# A nanobody against a DUF306 protein

The surface covered by the binder is a patch of strands and neighbouring loops, mixing charged side chains with small uncharged ones, on a DUF306 domain-containing protein from Cereibacter changlensis. The binder is a nanobody of 125 residues. Every structure and effect on binding here is a computed estimate, and none has been measured.

Target sequence: MTGMPYPKSVSVIRGEERLTGCGGDPLSLLQGDWQVTRLEGMPSSGLTLEVAGDRLAGRSACNRYTTALTLTGETLTVAAPAATRMACPAAAMQTEAAFSALLGRVSGFDLGSDGALLLLGEGKELLRATR

Starting nanobody: QVQLVESGGGVVQTGDSLMLSCTVSGHISSNALMGWFRQTPRKQREFVAAIYRDDGFTIYGNSVKGRFTVSRDNAKNMVYLRMNSLKPEDTAVYFCAVKQGDGFSGFYRGKLAYWGQGTQVTVSS

The predicted pose of the binder on its target:
Amino acid sequence: MTGMPYPKSVSVIRGEERLTGCGGDPLSLLQGDWQVTRLEGMPSSGLTLEVAGDRLAGRSACNRYTTALTLTGETLTVAAPAATRMACPAAAMQTEAAFSALLGRVSGFDLGSDGALLLLGEGKELLRATR
Amino acid sequence: QVQLVESGGGVVQTGDSLMLSCTVSGHISSNALMGWFRQTPRKQREFVAAIYRDDGFTIYGNSVKGRFTVSRDNAKNMVYLRMNSLKPEDTAVYFCAVKQGDGFSGFYRGKLAYWGQGTQVTVSS
Repeated sequence: MTGMPYPKSVSVIRGEERLTGCGGDPLSLLQGDWQVTRLEGMPSSGLTLEVAGDRLAGRSACNRYTTALTLTGETLTVAAPAATRMACPAAAMQTEAAFSALLGRVSGFDLGSDGALLLLGEGKELLRATR
Repeated sequence: QVQLVESGGGVVQTGDSLMLSCTVSGHISSNALMGWFRQTPRKQREFVAAIYRDDGFTIYGNSVKGRFTVSRDNAKNMVYLRMNSLKPEDTAVYFCAVKQGDGFSGFYRGKLAYWGQGTQVTVSS
């Protein structure tokens, strides 16, 4: 172990021909256009998580939003989003508000055995999405 | 089929501004994503900016946010990239791209997208 140069894993990443490569996109597992199916355990619609690189964008009910993702170790942070501000029906506005607040509580993620994305906060599922 | 033609590239000095244009011909869905990528000789193709055709919402790559502005004119089927405060690092071939339907991740990866031939931008020190 002494004197061994880092980073020896670079060649494995190149052999896999990933678009982002090792060290270029630590968020590779999150990439995709996800539909949110549950928000704090309740079924939901009209919410998307469109992850590309370190950027998160999508629909928040009738509005669009964009924000940044940061993954440090296993900690995922979602920055405060920029969004359009169209007026929506009251139920959609409540869903949008809940979703926006929820993003600020995210601290991690996981992938279910069915391939679903789970966004986590304080060890519990905050939302669930499929692609 | 969709065809894309870029124009407006050239040689400029550090700090200059430049505007690229992209003419889009063919049928484009109302919810299409349109935008720009760039390629340097030593790096993979880099996402620059995107705009949603239907509502004009924009997304920028980290290296250009605050300096570049993407816009569109749906009546003319045009996509634009205004580049301010240019740096030598912005030297690249710039490609216009369109993806039918929304889905930013699909656009970002370039799958199911139409591409122009590119226009060279060179920023001298």

Numbering is sequential along each chain and follows no antibody scheme. All mutations are in the binder, and each mutant is compared with the parent sequence, meaning the best design so far.

## The binder's loops and target R64

Is binding impaired by D55A+S105D?

Result: Yes, it is predicted to be severely impaired, and no reliable pose emerges. In the parent, binder D55 in CDR2 packs against target R64 and forms a salt bridge with it, while binder S105 in CDR3 rests on target G32. Alanine cannot pair with arginine, and aspartate brings charge to a close contact. Either could be responsible.

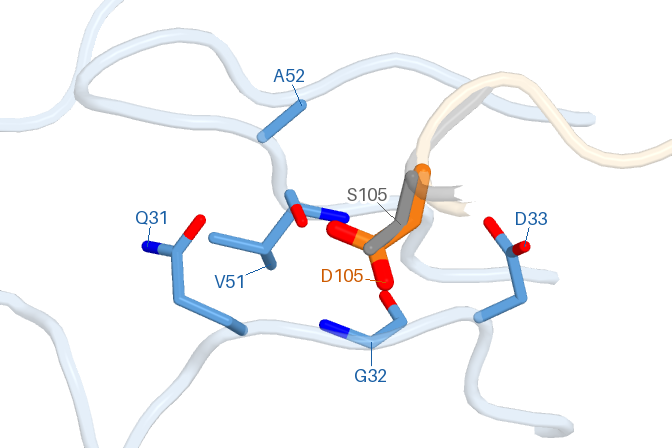
S105D laid onto the parent's pose near target G32, D33 and V51, with the old side chain gray, the new one orange and target residues blue. Dashes in these pictures mark polar contacts in a single prediction; only those that persist from model to model count as bonds in the text.

Should Y52T be considered a downgrade from the parent sequence?

Result: Yes, a large predicted downgrade. Binder Y52 in CDR2 packs against target R64, and with threonine the complex cannot be modelled confidently. An aromatic ring offers arginine a broad, flat face, which a short branched side chain probably cannot replace.

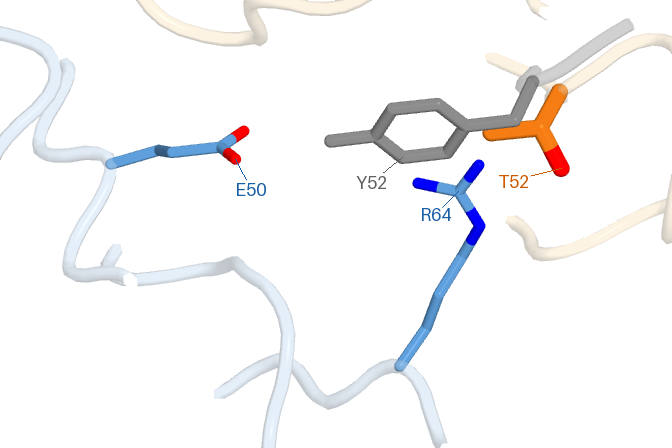
Y52T near target E50 and R64.

Before we order D102Y+F104W, does it hurt binding?

Result: Yes, predicted binding suffers. In CDR3, position 102 trades its salt bridge with target R64 for a hydrogen bond and packing. Binder W104 keeps the phenylalanine's backbone hydrogen bond to target E50 and its packing on target A52, R55 and A57, and adds packing on E50. This pair alone cannot tell us which mutation is costly.

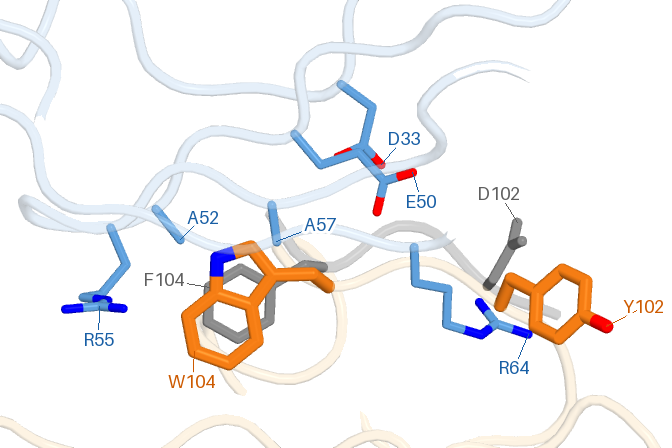
D102Y+F104W among target D33, E50, A52, R55, A57 and R64.

Does Y52N impair binding?

Result: Yes, heavily, according to the prediction. The tyrosine's packing on target R64 gives way to an uncertain pose. Asparagine can form hydrogen bonds, but polarity seems a poor substitute for the ring.

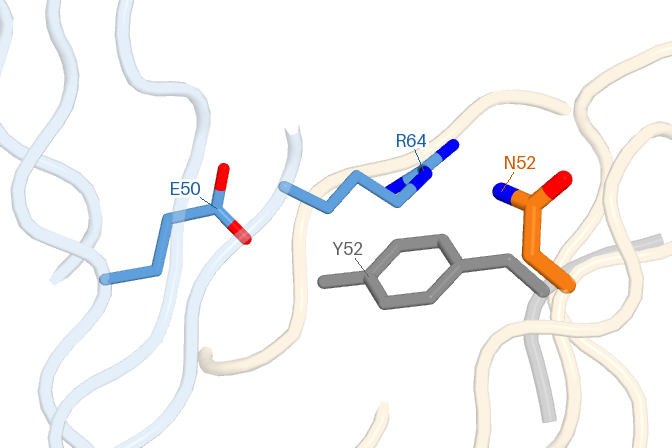
Y52N near target E50 and R64.

Is D102Y on its own a downgrade?

Result: Yes, a predicted downgrade. Binder Y102 again packs on target R64 and hydrogen-bonds to it, at the expense of the salt bridge. This mutation is enough to cause a loss without F104W, which suggests that negative charge is worth more here than added surface.

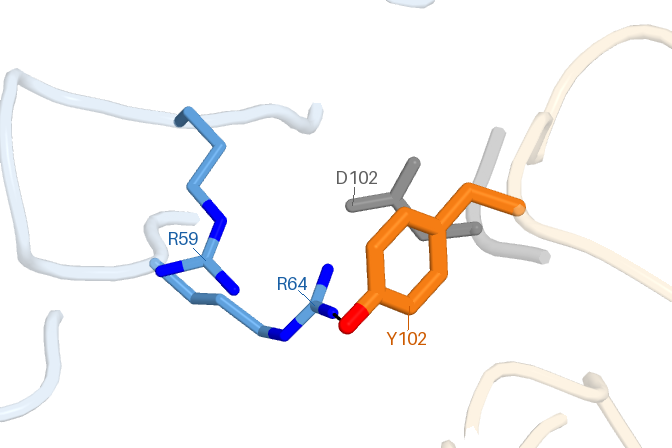
D102Y beside target R59 and R64.

Before D55T+F57L goes on the order sheet, does it hurt binding?

Result: Yes, binding is expected to suffer badly, with no dependable pose. Threonine removes the charge that pairs binder D55 with target R64. Leucine replaces binder F57, a CDR2 ring lying across target R64, Y65, T66, A83 and T84. Losing either the charge or the flat surface could matter.

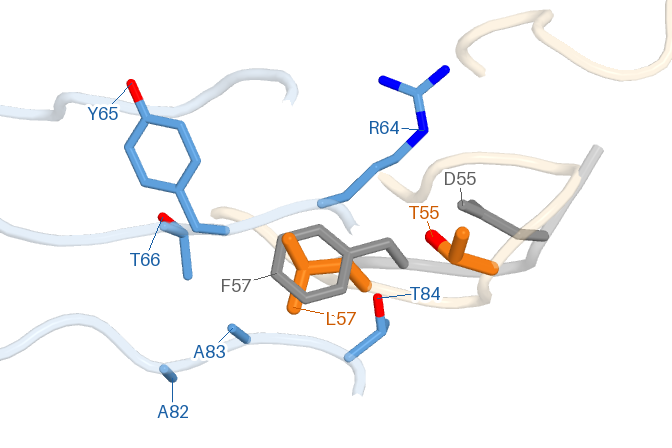
D55T+F57L by target R64, Y65, T66, A82, A83 and T84.

Is binding impaired by D55R?

Result: Yes, the predicted damage is large, and the binder finds no convincing placement. A positive side chain replaces the aspartate that paired with target R64, so attraction probably turns into repulsion.

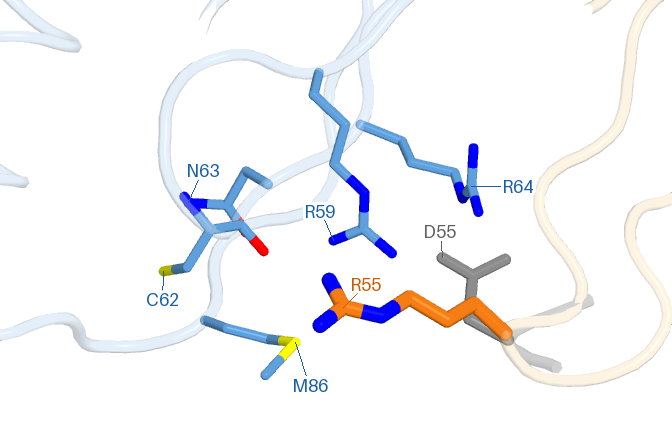
D55R laid onto the parent's pose near target R59, R64 and M86.

Would Y52Q count as a downgrade?

Result: Yes, a steep one in the prediction. Glutamine is longer than threonine or asparagine, yet it too leaves the pose unresolved. Extra reach apparently does not recover what the tyrosine ring provides against target R64.

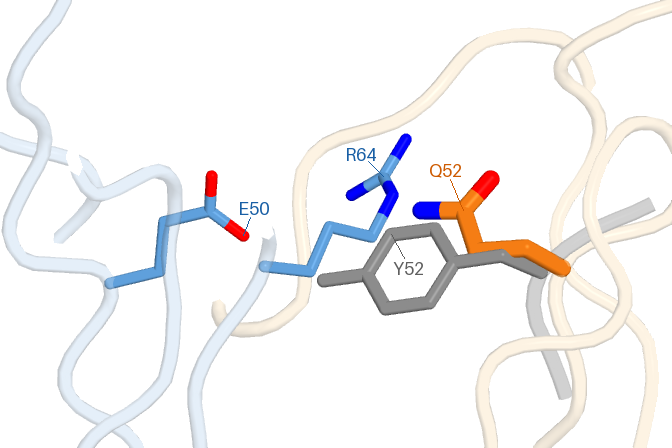
Y52Q near target E50 and R64.

## In and around the contact patch

Before we order R53W, does it hurt binding?

Result: No, it is predicted to help. Neither arginine nor tryptophan at this CDR2 position touches the target consistently. Nearby, binder D55 stops packing on target R64 but keeps its salt bridge. The contacts do not explain the gain. R53W joins the parent sequence.

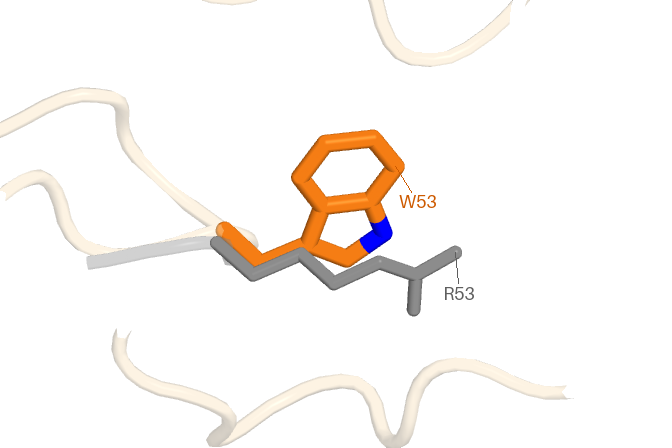
R53W, with no target residue close enough to be drawn.

Is binding impaired by G106S+R109N?

Result: Not at all; predicted binding is enhanced. In CDR3, binder G106 has a backbone hydrogen bond to target D33. Serine keeps it and adds another bond to D33, as suits a hydroxyl near an aspartate. Binder R109 only grazes target Q31, and asparagine makes no lasting contact. The new bond is a plausible cause, but neither mutation is tested alone. Both are carried forward.

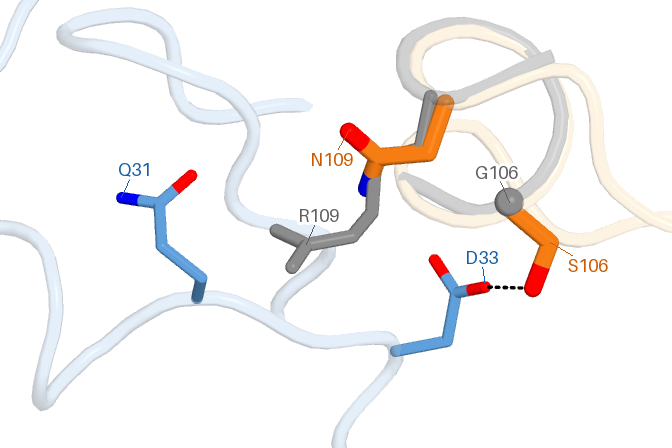
G106S+R109N beside target Q31 and D33.

Should D55Y be considered a downgrade?

Result: Yes, a large predicted downgrade. The tyrosine packs on target M86 but gives up the salt bridge to target R64. Elsewhere, binder D102 gains a salt bridge to target R59, and binder I59 loses its packing on target R55. Every mutant that replaces binder D55 fares far worse, pointing to a need for its negative charge.

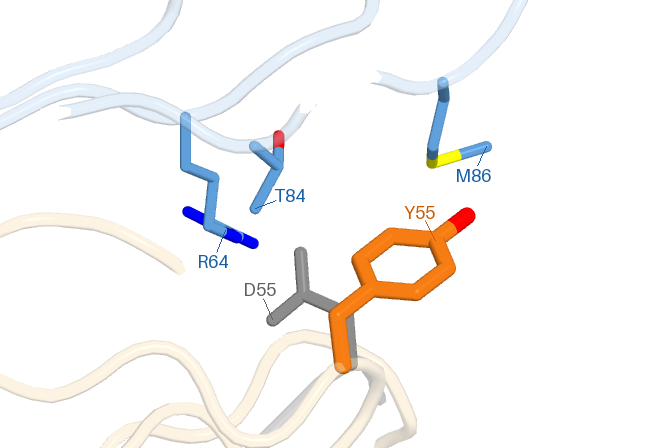
D55Y near target R64, T84 and M86.

Before A113V goes on the order sheet, does it hurt binding?

Result: No, it is essentially neutral in the prediction. Neither alanine nor valine at this CDR3 position stays in contact with the target, so the added bulk probably has little to act on. The parent keeps A113.

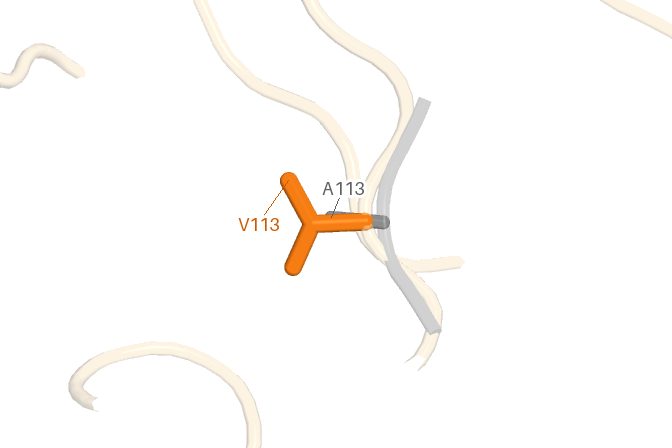
A113V, with no target residue near enough to be shown.

## Along the target's strands

Does Y108V impair binding?

Result: No, it is predicted to enhance it. Valine at this CDR3 position packs on target A52, as tyrosine does, and binder I59 gains packing on target T66. A compact side chain seems sufficient against the small alanine and may let the binder settle differently. Y108V enters the parent sequence.

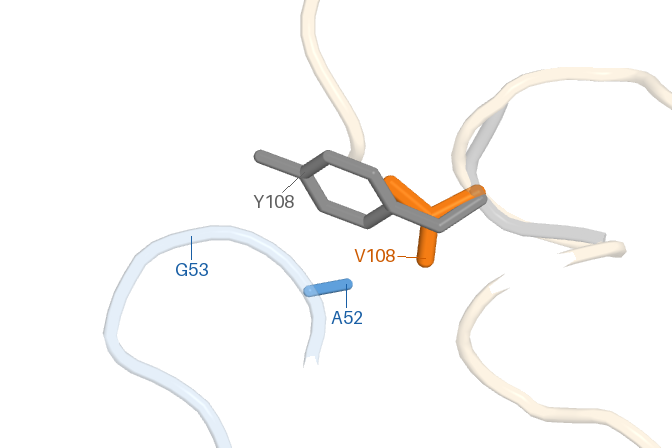
Y108V beside target A52 and G53.

Is S105P a downgrade from the parent sequence?

Result: Yes, a severe predicted downgrade, with no trustworthy pose. In the current parent, binder S105 packs on target G32, hydrogen-bonds to the backbones of target G32 and V51, and bonds to target D33 through its own backbone. Proline has neither a hydroxyl nor a backbone NH, and it restricts the loop's shape, so it probably disrupts this network.

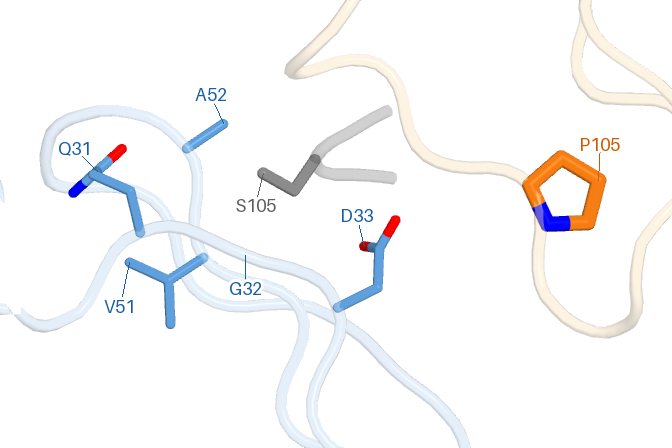
S105P laid onto the parent's pose near target G32, D33 and V51.

Before we order Y52S+V108I, does it hurt binding?

Result: Yes, predicted binding suffers greatly. Binder S52 still touches target R64, and binder I108 still touches target A52, but other contacts shift. Binder D54 and D102 gain salt bridges to target R59, and the backbone of binder Y60 bonds to target R55. Meanwhile, binder F57 leaves target A82, and binder I59 leaves target R55 and T66. The earlier Y52 mutants make the missing ring a likely cause, though V108I may contribute.

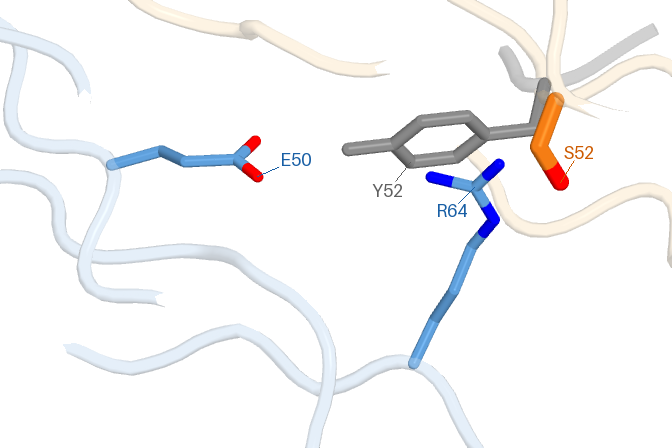
Y52S near target E50 and R64.

Is binding impaired by I59S?

Result: Yes, strongly, in the prediction. Binder I59 in CDR2 packs on target R55 and T66, whereas serine merely brushes R55. Binder F57 also loses its contact with target A82. The isoleucine's nonpolar bulk probably fills space against the strands and supports the nearby ring.

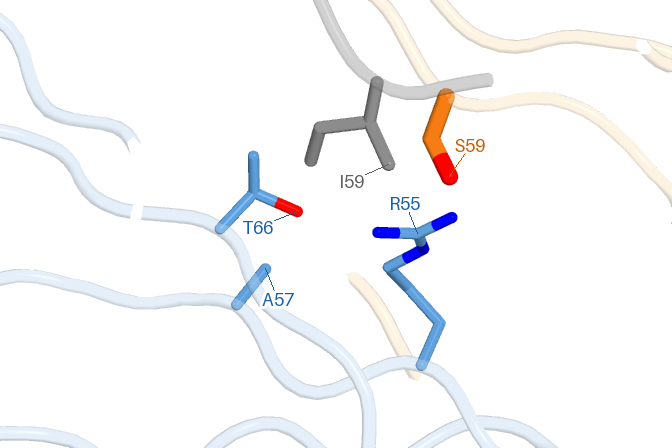
I59S facing target R55, A57 and T66.

Should F57S be considered a downgrade?

Result: Yes, a predicted downgrade. The phenylalanine spans target R64, Y65, T66, A82, A83 and T84, while serine only skims R64 and T84. Binder N62 and the backbone of binder Y60 gain hydrogen bonds to target R55, but these apparently cannot repay the lost packing.

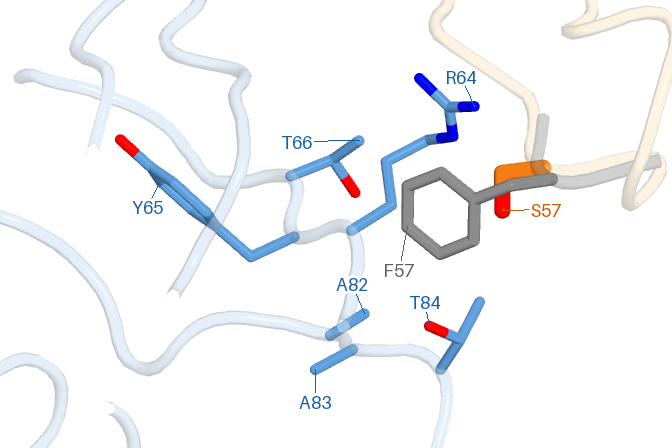
F57S by target R64, Y65, T66, A82, A83 and T84.

## The whole interface

The best design carries R53W+G106S+Y108V+R109N. It has a confidently modelled interface and is predicted to bind far better than the starting nanobody.

Final nanobody: QVQLVESGGGVVQTGDSLMLSCTVSGHISSNALMGWFRQTPRKQREFVAAIYWDDGFTIYGNSVKGRFTVSRDNAKNMVYLRMNSLKPEDTAVYFCAVKQGDGFSSFVNGKLAYWGQGTQVTVSS

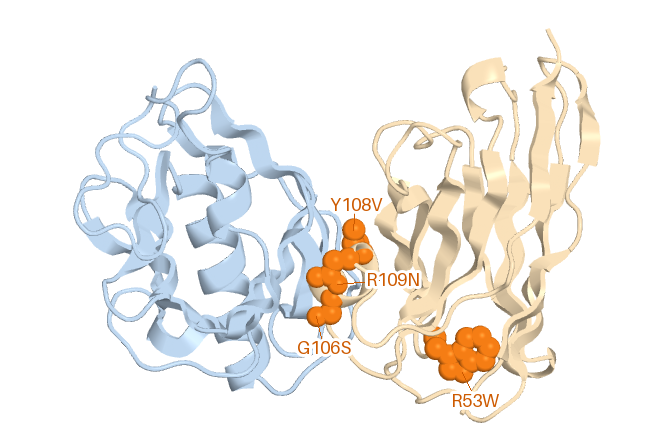
The final complex, with the target pale blue, the binder pale orange and side chains that differ from the start as orange spheres.

The predictions favor surrounding target R64 with negative charge and aromatic surface: aspartates at binder 55 and 102, and tyrosine at 52. Binder D54 also pairs with R64, though it is never mutated. Next to this cluster, they favor broad nonpolar packing, with binder F57 across the target's 64–66 strand and 82–84 loop, and binder I59 on target R55 and T66.

Around target G32 and D33, the predictions favor small hydrogen-bonding side chains: serine at binder 105 and probably at 106, where the evidence is shared with R109N. Binder F104 covers target E50, A52, R55 and A57, and a compact valine at binder 108 is preferred to tyrosine against target A52. Tryptophan is favored at binder 53 for reasons the contacts do not reveal.

The changes to avoid, by these predictions, are removing or reversing the negative charges facing target R64, replacing binder Y52, F57 or I59 with smaller polar residues, and putting proline at binder 105. New contacts elsewhere do not appear to compensate for such losses.